Designing an antibody against an Lsr2 family protein

The target is an Lsr2 family protein from Microbacteriaceae, or possibly one domain of it.

Target sequence: MAKKTTTQLVDDLDGTVLDEDGTTVSFSVDGTDYEIDLGAEHADELREAFAPYIAAGRKADRGRRGPAPRPLSKAATSGDAAERSEARDWLRDDGHKVGVRGRISAELMALFRNR

Starting heavy and light variable domains: VH: EVQLVQSGAEVKKPGASVKVSCKASGYTIEKKTHYWVRQAPGQGLEWIGEIEKLVSEGNFNEKFKSRATLTVDTSTSTAYLELSSLRSEDTAVYYCARAGRDAYWGQGTLVTVSS VL: DIQMTQSPSSLSASVGDRVTITCKASQNVYSWVAWFQQKPGKAPKGLIRSSSKLESGVPSRFSGSGSGTDFTLTISSLQPEDFATYYCQQNFNDTDTFGQGTKVEIK

This is the structural model for those sequences.
């Protein structure tokens, strides 16, 4: 029996393997920015947890906003996240220091894809 | 196959600089991470720093950061360590090594610092 | 800096014995620990990378395990050629660190 080893996006709260419904959610607390990989249910829970504070709060000054957001396909995001997870393991094993999350440089991704 | 061949032994006076070369063969030098390690007589291994040309970053042990320079010359497939302001405690065998699949080490370069 | 503490500092064992060397990291390094063998007068040689992956040409009597902070190198049946000093190395963060080494003597 041939064994195929794959790496997949993992929910950061519970370690559940995520497929097409995985997403990376960004949030900030007291000026510190965070990113977290979540399944759809946990992402909804996060948004619901913020909802009462958003409703009671006031919007901050727009002068600090980044570039205008562009829509992202959820299917493309899931595929990219699975590839990034596999690339991290492979790149680390090849002696490259990539983070446990986040983006991987185009140069390092090219090494992985051309392996 | 893969080889790392280092330059020959050096005798230096305190205050001088030394530049050790590490010629790589059997692979594309800029696609791998290289690090440098030294070993004083009768002592363990001490990491000096690393460089990965592809992402243009070097990382250094704080102890050496002000005196050590790491470079990679892709045209000659050679990595270099330069250590300045030498002291007698810098007397050691200096090794280059390639990280990843598989780890490879140069034969070592004895640098003796004495009056 | 992440400290790597090896245990024991030295040991003496007979041919055929099972030898275990441990390495403890001062913080989580996930699986990013390598093991090296060094014989007197020679450059170190890679044995294990990524905690448990055997380097090419290394005899199968060598194995590695662990994740997080606790790592182990095992030699299942010690051979005369295994007389050497062994080092663990973490390569998780921007500053690699080596353990202090474990000298293995064959009796």
């Amino acid at each position: 029996m041939a064994k195929k080893t794959t790496t997949q996006l993992v929910d950061d709260l519970d370690g559940t393997v995520l497929d097409e419904d995985g997403t990376t959610v960004s949030f900030s607390v007291d000026g510190t920015d965070y990113e977290i990989d979540l399944g759809a249910e946990h992402a909804d829970e996060l948004r619901e947890a913020f909802a009462p504070y958003i409703a009671a709060g006031r919007k901050a000054d727009r002068g600090r906003r980044g570039p205008a957001p562009r829509p992202l396909s959820k299917a493309a995001t899931s595929g990219d996240a699975a590839e990034r997870s596999e690339a991290r393991d492979w790149l680390r094993d090849d002696g490259h220091k990539v983070g446990v999350r986040g983006r991987i440089s185009a140069e390092l991704m090219a090494l992985f894809r051309n392996r | 196959e893969v080889q790392l061949v280092q330059s020959g032994a050096e005798v230096k006076k305190p205050g001088a600089s030394v530049k050790v070369s590490c010629k790589a063969s059997g692979y594309t030098i800029e696609k791998k991470t290289h690090y440098w390690v030294r070993q004083a007589p009768g002592q363990g291994l001490e990491w000096i720093g690393e460089i990965e040309k592809l992402v243009s970053e070097g990382n250094f042990n704080e102890k050496f950061k002000s005196r050590a320079t790491l470079t990679v010359d892709t045209s000659t497939s050679t990595a270099y360590l330069e250590l300045s302001s030498l002291r007698s405690e810098d007397t050691a065998v200096y090794y280059c090594a390639r990280a990843g699949r598989d780890a490879y080490w140069g034969q070592g370069t004895l640098v003796t610092v004495s009056s | 800096d992440i400290q790597m503490t090896q245990s024991p500092s030295s040991l003496s064992a007979s041919v055929g014995d099972r030898v275990t060397i441990t390495c403890k990291a001062s913080q989580n390094v996930y699986s990013w620990v390598a093991w090296f063998q060094q014989k007197p007068g020679k450059a170190p040689k890679g044995l294990i990378r990524s905690s448990s992956k055997l380097e090419s040409g290394v005899p199968s009597r060598f194995s590695g395990s662990g994740s997080g902070t606790d790592f182990t190198l095992t030699i299942s049946s010690l051979q005369p050629e295994d007389f050497a000093t062994y080092y663990c190395q973490q390569n998780f963060n921007d500053t690699d660190t080596f353990g202090q080494g474990t000298k293995v003597e064959i009796k």

The site comprises target Asp89, Arg92, Asp93, Asp94, Glu107, Leu108 and Leu111 in helices, and Gly95, His96, Lys97, Val100 and Ser105 in loops. Numbering runs sequentially along each chain, and antibody residues are marked heavy or light. Every structure and every verdict on binding here comes from computation, with nothing measured experimentally.

1. Heavy p.Leu54Thr + light p.Trp32Ile + light p.Arg49Lys + light p.Ser50His is far inferior to the starting design by the score and is dropped. Originally, heavy Leu54 lies against target Glu107 and Leu111, and light Trp32 against target Arg92. Light Arg49 forms a salt bridge with target Asp93, which also hydrogen-bonds to light Ser50. The variant cannot be placed reliably on the target, so the fate of each contact is unknown.

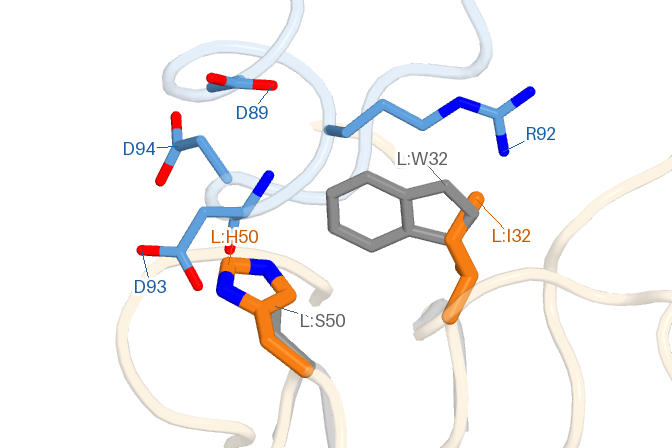
Light p.Trp32Ile + p.Ser50His on the earlier pose near target Arg92 and Asp93, with old side chains gray, new ones orange and target residues blue. Throughout, dashed lines are the polar contacts of just the one model drawn; the discussion ignores those that don't recur across predictions.

2. Heavy p.Thr33Asp + heavy p.Val55Asn + light p.Arg49Asn + light p.Thr95Val is also far inferior, and the starting design stays. Heavy Thr33 hydrogen-bonds to the target Gly95 backbone, heavy Val55 rests on target Leu108, and light Thr95 grazes target Lys97. No dependable pose emerges. Losing light Arg49's charge while making a hydrophobic contact polar may contribute.

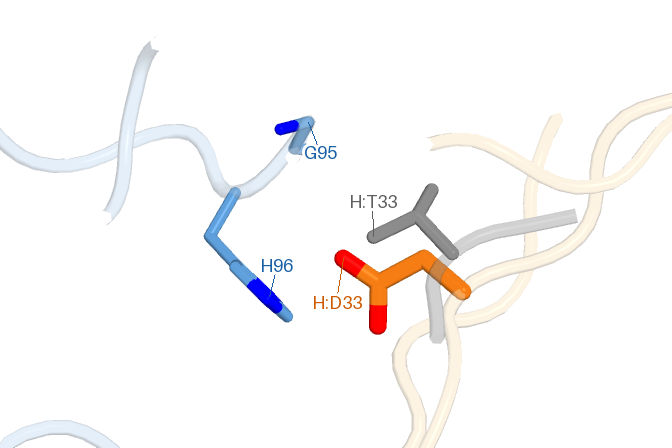
Heavy p.Thr33Asp on the earlier pose, beside target Gly95 and His96.

3. Heavy p.Glu57Gln is superior by the score and becomes the best design so far. Neither side chain, in the second heavy binding loop, contacts the target consistently, so contacts do not explain the gain. Removing a negative charge while keeping a similar shape might suit a site with several acidic residues.

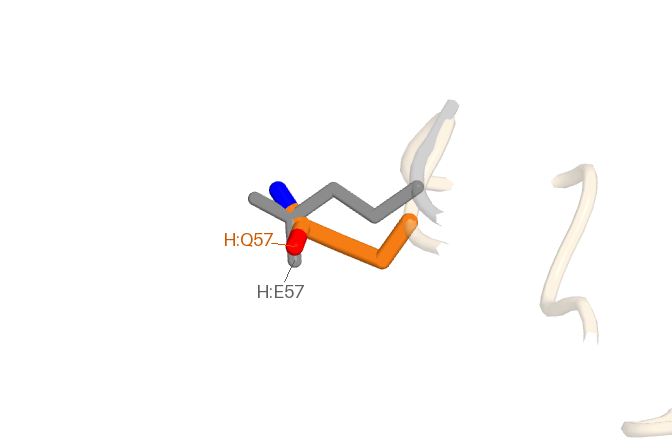
Heavy p.Glu57Gln, with no target residue near enough to draw.

4. Heavy p.Gly100Ile scores as far inferior to the best design so far and is discarded. The glycine, in the third heavy loop, just brushes target Asp93, Asp94 and Gly95, whereas the isoleucine variant has no trustworthy pose. This lone substitution suggests that a bulky, branched side chain lacks room, or that the loop needs glycine's flexibility.

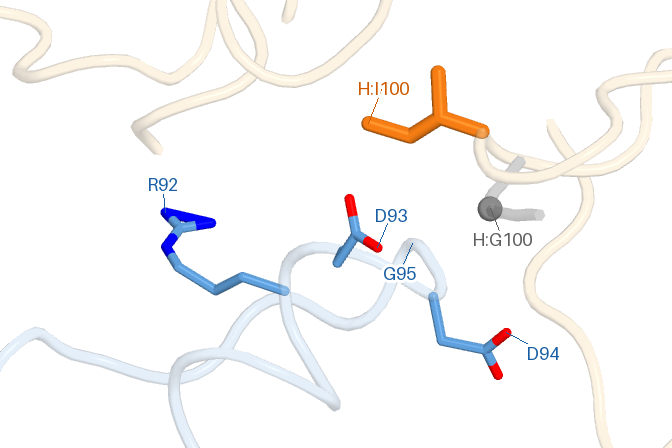
Heavy p.Gly100Ile near target Arg92, Asp93, Asp94 and Gly95.

5. With heavy p.Lys32Glu + heavy p.Leu54Val + heavy p.Arg101Trp + light p.Thr95Val, the score is far inferior and nothing is kept. Heavy Lys32 normally pairs with target Asp94, while heavy Arg101 bridges to target Asp93 and Asp94 and hydrogen-bonds to the target Trp90 backbone. The variant's position is uncertain, plausibly because two positive partners for these aspartates vanish, though the other substitutions may matter too.

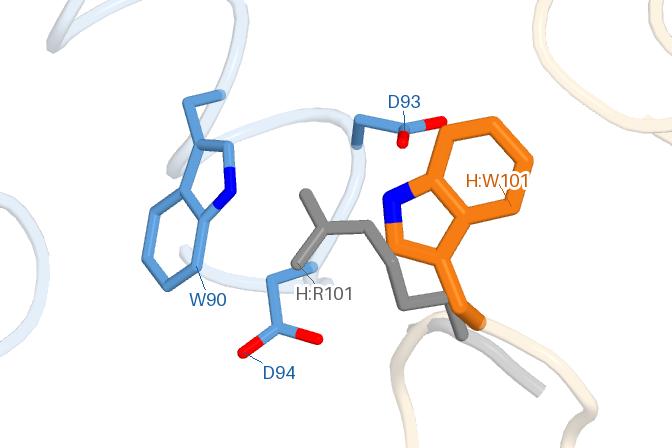
Heavy p.Arg101Trp on the earlier pose, near target Trp90, Asp93 and Asp94.

6. Heavy p.Leu54Ala + heavy p.Asn59Ser + light p.Arg49Lys + light p.Lys53Thr proves inferior by the score and is set aside. Light Lys49 preserves a salt bridge to target Asp93, but light Thr53 loses the one its lysine made. Heavy Ala54 hardly reaches target Glu107, and heavy position 59 makes no lasting contact either way. The pose moves: heavy Val55 picks up target Glu107 and Leu111, while light Ser50 loses its hydrogen bond. The new packing apparently cannot offset the losses.

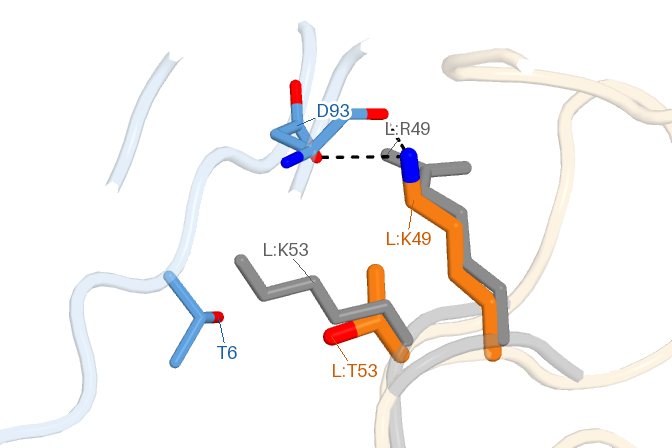
Light p.Arg49Lys + p.Lys53Thr near target Thr6 and Asp93, with the old binder laid onto the new pose.

7. Heavy p.Val55Ser + heavy p.Ala99Gly + light p.Ser50Tyr + light p.Asn91Arg comes out far inferior and is dropped. Beforehand, heavy Ala99 skims target Asp94 and Gly95, and the light Asn91 backbone hydrogen-bonds to target Arg92. Afterwards there is no reliable pose. Two larger light side chains could crowd the interface, while serine offers target Leu108 less hydrophobic surface.

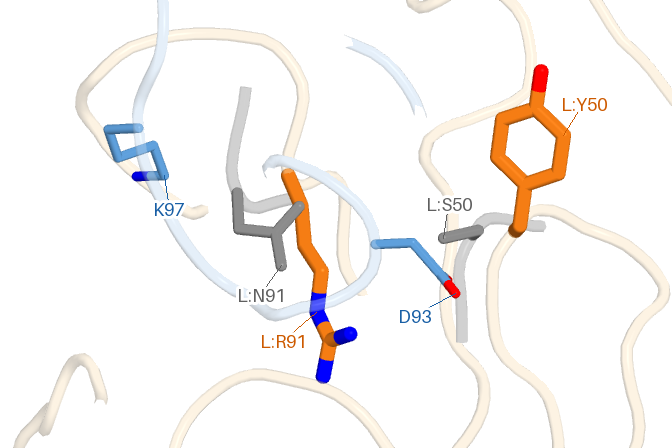
Light p.Asn91Arg + p.Ser50Tyr near target Asp93 and Lys97.

8. The score for heavy p.Gly100Ala + light p.Ser50Gly + light p.Lys53Tyr + light p.Asp94Asn is far inferior, leaving variant 3 in place. Heavy position 100 and light position 94 keep their faint contacts. Target Asp93, however, loses both the hydrogen bond from light Ser50 and the salt bridge from light Lys53, a likely cost for a carboxylate. Light Tyr30 also leaves target Val100.

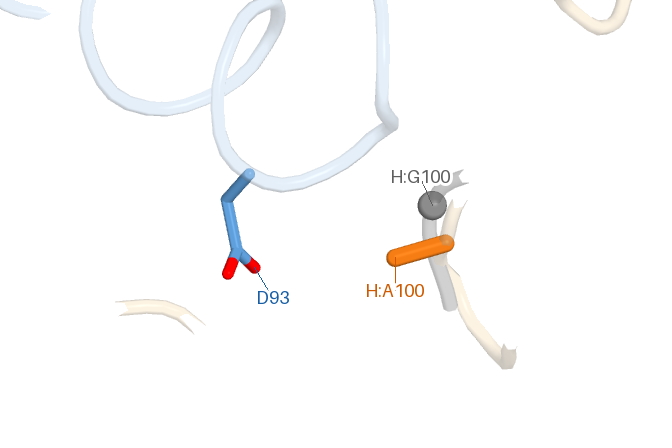
Heavy p.Gly100Ala beside target Asp93, with the old binder laid onto the new pose.

9. Heavy p.Leu54Asp + heavy p.Arg101Lys + light p.Tyr30Thr + light p.Arg49Leu is far inferior by the score and is not retained. With no credible pose, only the old contacts offer clues. Aspartate could repel target Glu107, leucine cannot form a salt bridge with target Asp93, and lysine has fewer hydrogen-bond donors than arginine. Threonine also offers target Val100 less surface than tyrosine.

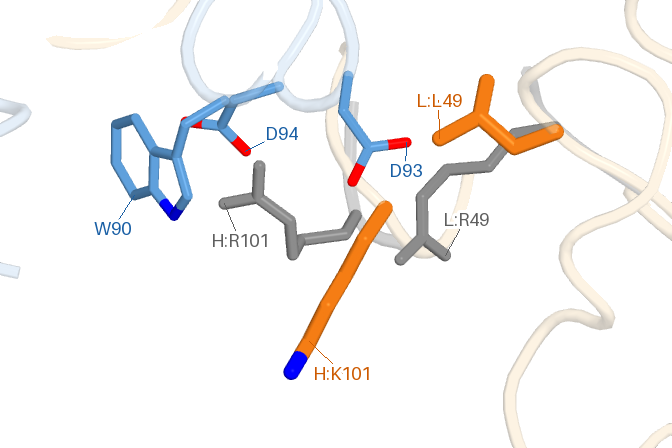
Heavy p.Arg101Lys + light p.Arg49Leu on the earlier pose, near target Trp90, Asp93 and Asp94.

10. Heavy p.Lys31Glu + heavy p.Glu52Leu + light p.Tyr30Glu + light p.Ser31Lys is superior by the score, and all four substitutions carry forward. Light Lys31 forms a salt bridge with target Asp89 where serine had no stable contact, and light Trp32 now rests against that aspartate too. Heavy Leu52 still packs against target His96 but gives up glutamate's hydrogen bond; heavy Thr33 takes that role, leaving target Gly95. Heavy Gln57 gains a hydrogen bond to the target Lys97 backbone. Heavy Glu31 stays on target Leu111, while light Glu30 only grazes target Val100. The added charge pair may help, but no substitution is tested alone.

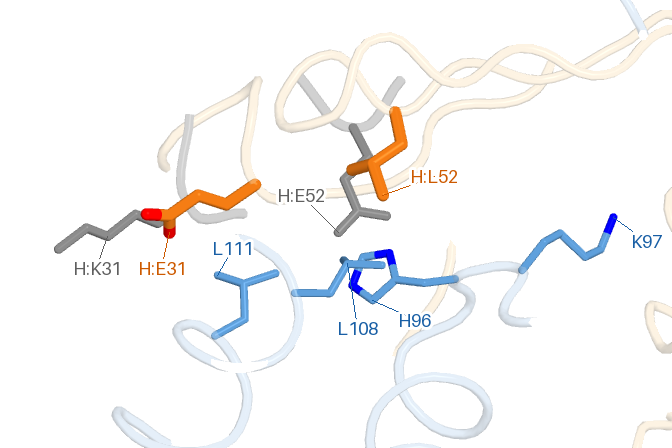
Heavy p.Glu52Leu + p.Lys31Glu near target His96, Lys97, Leu108 and Leu111.

11. Heavy p.Lys32Glu + heavy p.Leu52Phe + heavy p.Ala99Thr + light p.Asp94Leu is far inferior to variant 10 and is discarded. Some contacts are added: heavy Phe52 reaches target Leu108, heavy Thr99 hydrogen-bonds to the target Asp94 backbone, and light Leu94 meets target Val17. But heavy Glu32 puts a negative charge beside target Asp94 in place of a salt bridge. That repulsion may outweigh the additions.

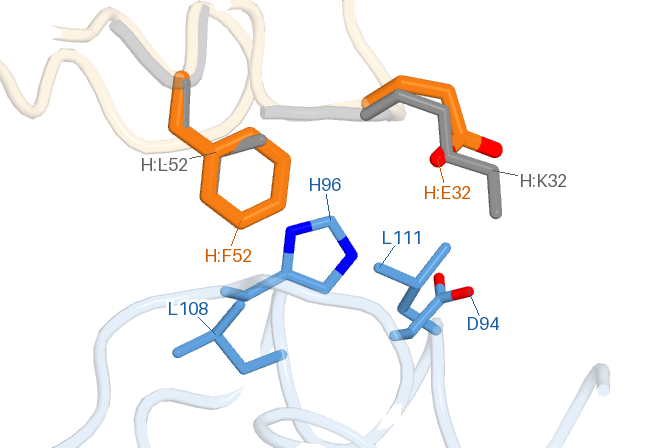
Heavy p.Leu52Phe + p.Lys32Glu near target Asp94, His96 and Leu108, with the old binder laid onto the new pose.

12. For heavy p.Lys32Asn + light p.Trp32Glu + light p.Lys53Arg + light p.Asn91Pro, the score is again far inferior, so variant 10 stands. Light Arg53 keeps the salt bridge to target Asp93, but heavy Asn32 loses the one to target Asp94. Light Glu32 scarcely meets target Arg92, whereas tryptophan covered target Asp89, Arg92 and Asp93. The backbone hydrogen bonds from light positions 91 and 92 to target Arg92 disappear, as does light Lys31's salt bridge. Several losses probably add up.

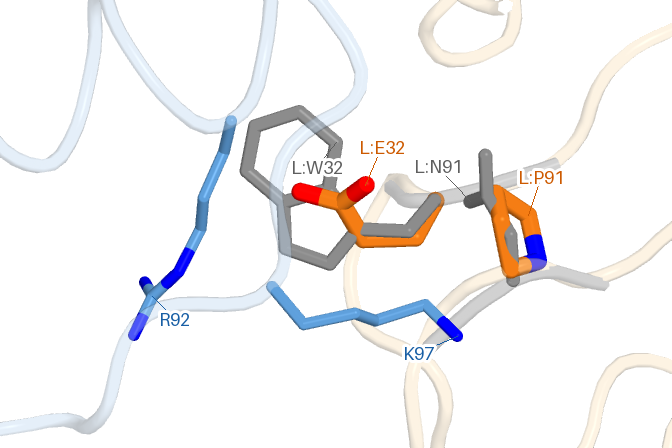
Light p.Trp32Glu + p.Asn91Pro near target Arg92 and Lys97, with the old binder laid onto the new pose.

13. Heavy p.Glu31Arg + heavy p.Gly100Ala + heavy p.Arg101Ala + light p.Asp94Arg is inferior by the score and is left behind. The pose changes, with heavy Arg31 still on target Leu111, heavy Ala100 against target Asp94, and light Arg94 just brushing target Lys97. Heavy Ala101 surrenders arginine's salt bridges and hydrogen bonds, the most apparent cost.

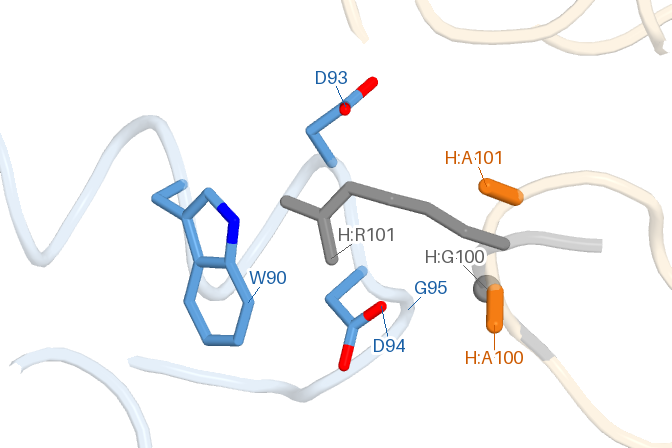
Heavy p.Arg101Ala + p.Gly100Ala near target Trp90, Asp93, Asp94 and Gly95.

14. Heavy p.Glu30Lys is about level by the score, and the best design so far is unchanged. Neither residue, in the first heavy loop, makes lasting contact with the target, which may be why reversing the charge matters so little.

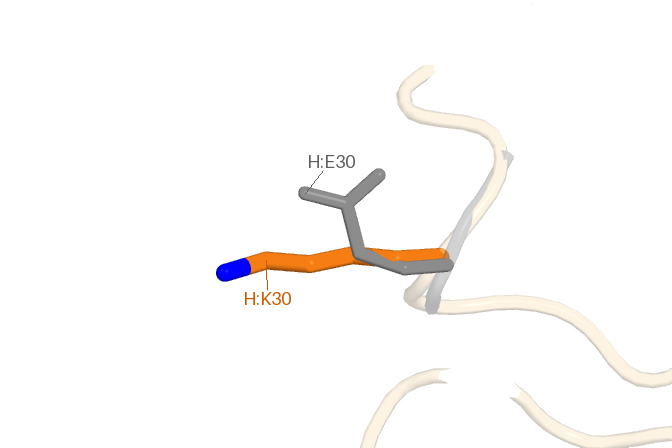
Heavy p.Glu30Lys, with no target residue near enough to draw.

15. Heavy p.Asp102Gly + light p.Ser52Asn + light p.Asn93Ser + light p.Thr95Val scores as superior and is adopted. Heavy position 102 and light position 52 have no consistent contact before or after. Light Ser93 retains the backbone hydrogen bond to target Lys97, while light Val95 loses a marginal touch there. Nearby, the light Asp94 backbone gains a hydrogen bond to target Lys97 and light Phe92 settles against target Arg92, though heavy Arg101 loses a backbone hydrogen bond to target Asp94. A better-seated third light loop is one possible explanation.

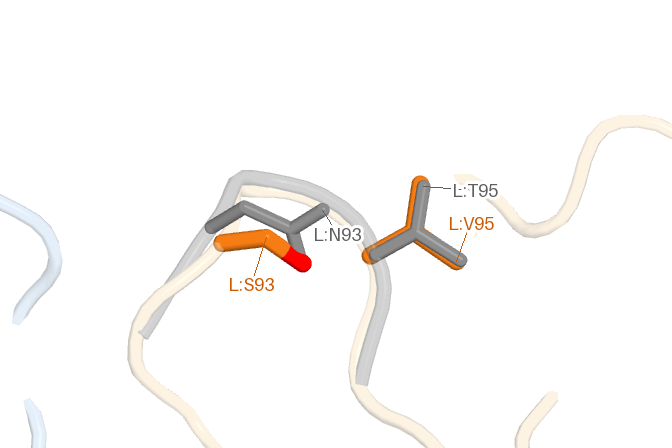
Light p.Asn93Ser + p.Thr95Val, with the old binder laid onto the new pose and no target residue near enough to draw.

Variant 15, which also carries the substitutions of variants 3 and 10, is the best overall. It is far superior to the start by the score, with a confidently predicted interface.

Final sequences: VH: EVQLVQSGAEVKKPGASVKVSCKASGYTIEEKTHYWVRQAPGQGLEWIGEILKLVSQGNFNEKFKSRATLTVDTSTSTAYLELSSLRSEDTAVYYCARAGRGAYWGQGTLVTVSS VL: DIQMTQSPSSLSASVGDRVTITCKASQNVEKWVAWFQQKPGKAPKGLIRSSNKLESGVPSRFSGSGSGTDFTLTISSLQPEDFATYYCQQNFSDVDTFGQGTKVEIK

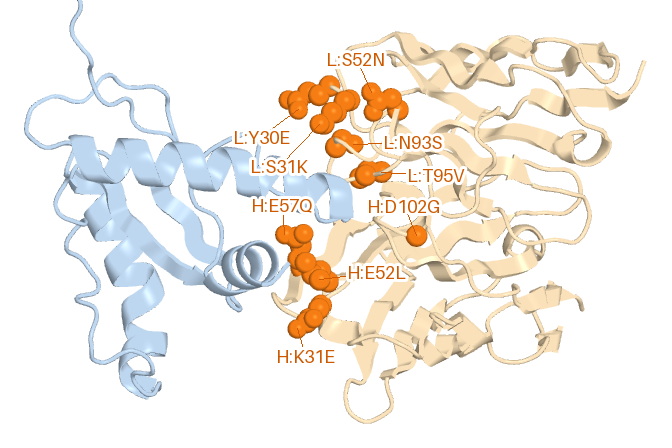
The final complex, with the target pale blue, the binder pale orange and side chains that differ from the start as orange spheres.

The predictions favor positive side chains facing the target's aspartates: light Lys31 at Asp89, light Arg49 and Lys53 at Asp93, and heavy Lys32 at Asp94. The small hydroxyl side chain of light Ser50 also serves target Asp93. Heavy Arg101 appears worth keeping, although its role in the final interface is less clear. Target Lys97 takes the opposite charge, from heavy Glu50 and light Asp96, along with hydrogen bonds involving heavy Gln57 and the third light loop's backbone.

Elsewhere, the models favor aromatic light Trp32 and Phe92 against target Arg92, heavy Leu52 and the hydrogen-bonding heavy Thr33 at target His96, and hydrophobic heavy Leu54 and Val55 across target Glu107, Leu108 and Leu111. Most of these preferences rest on contacts and combined substitutions, so they remain tentative. The predictions argue against bulk at heavy position 100, an acidic residue at heavy position 32, and stripping target Asp93 of its partners.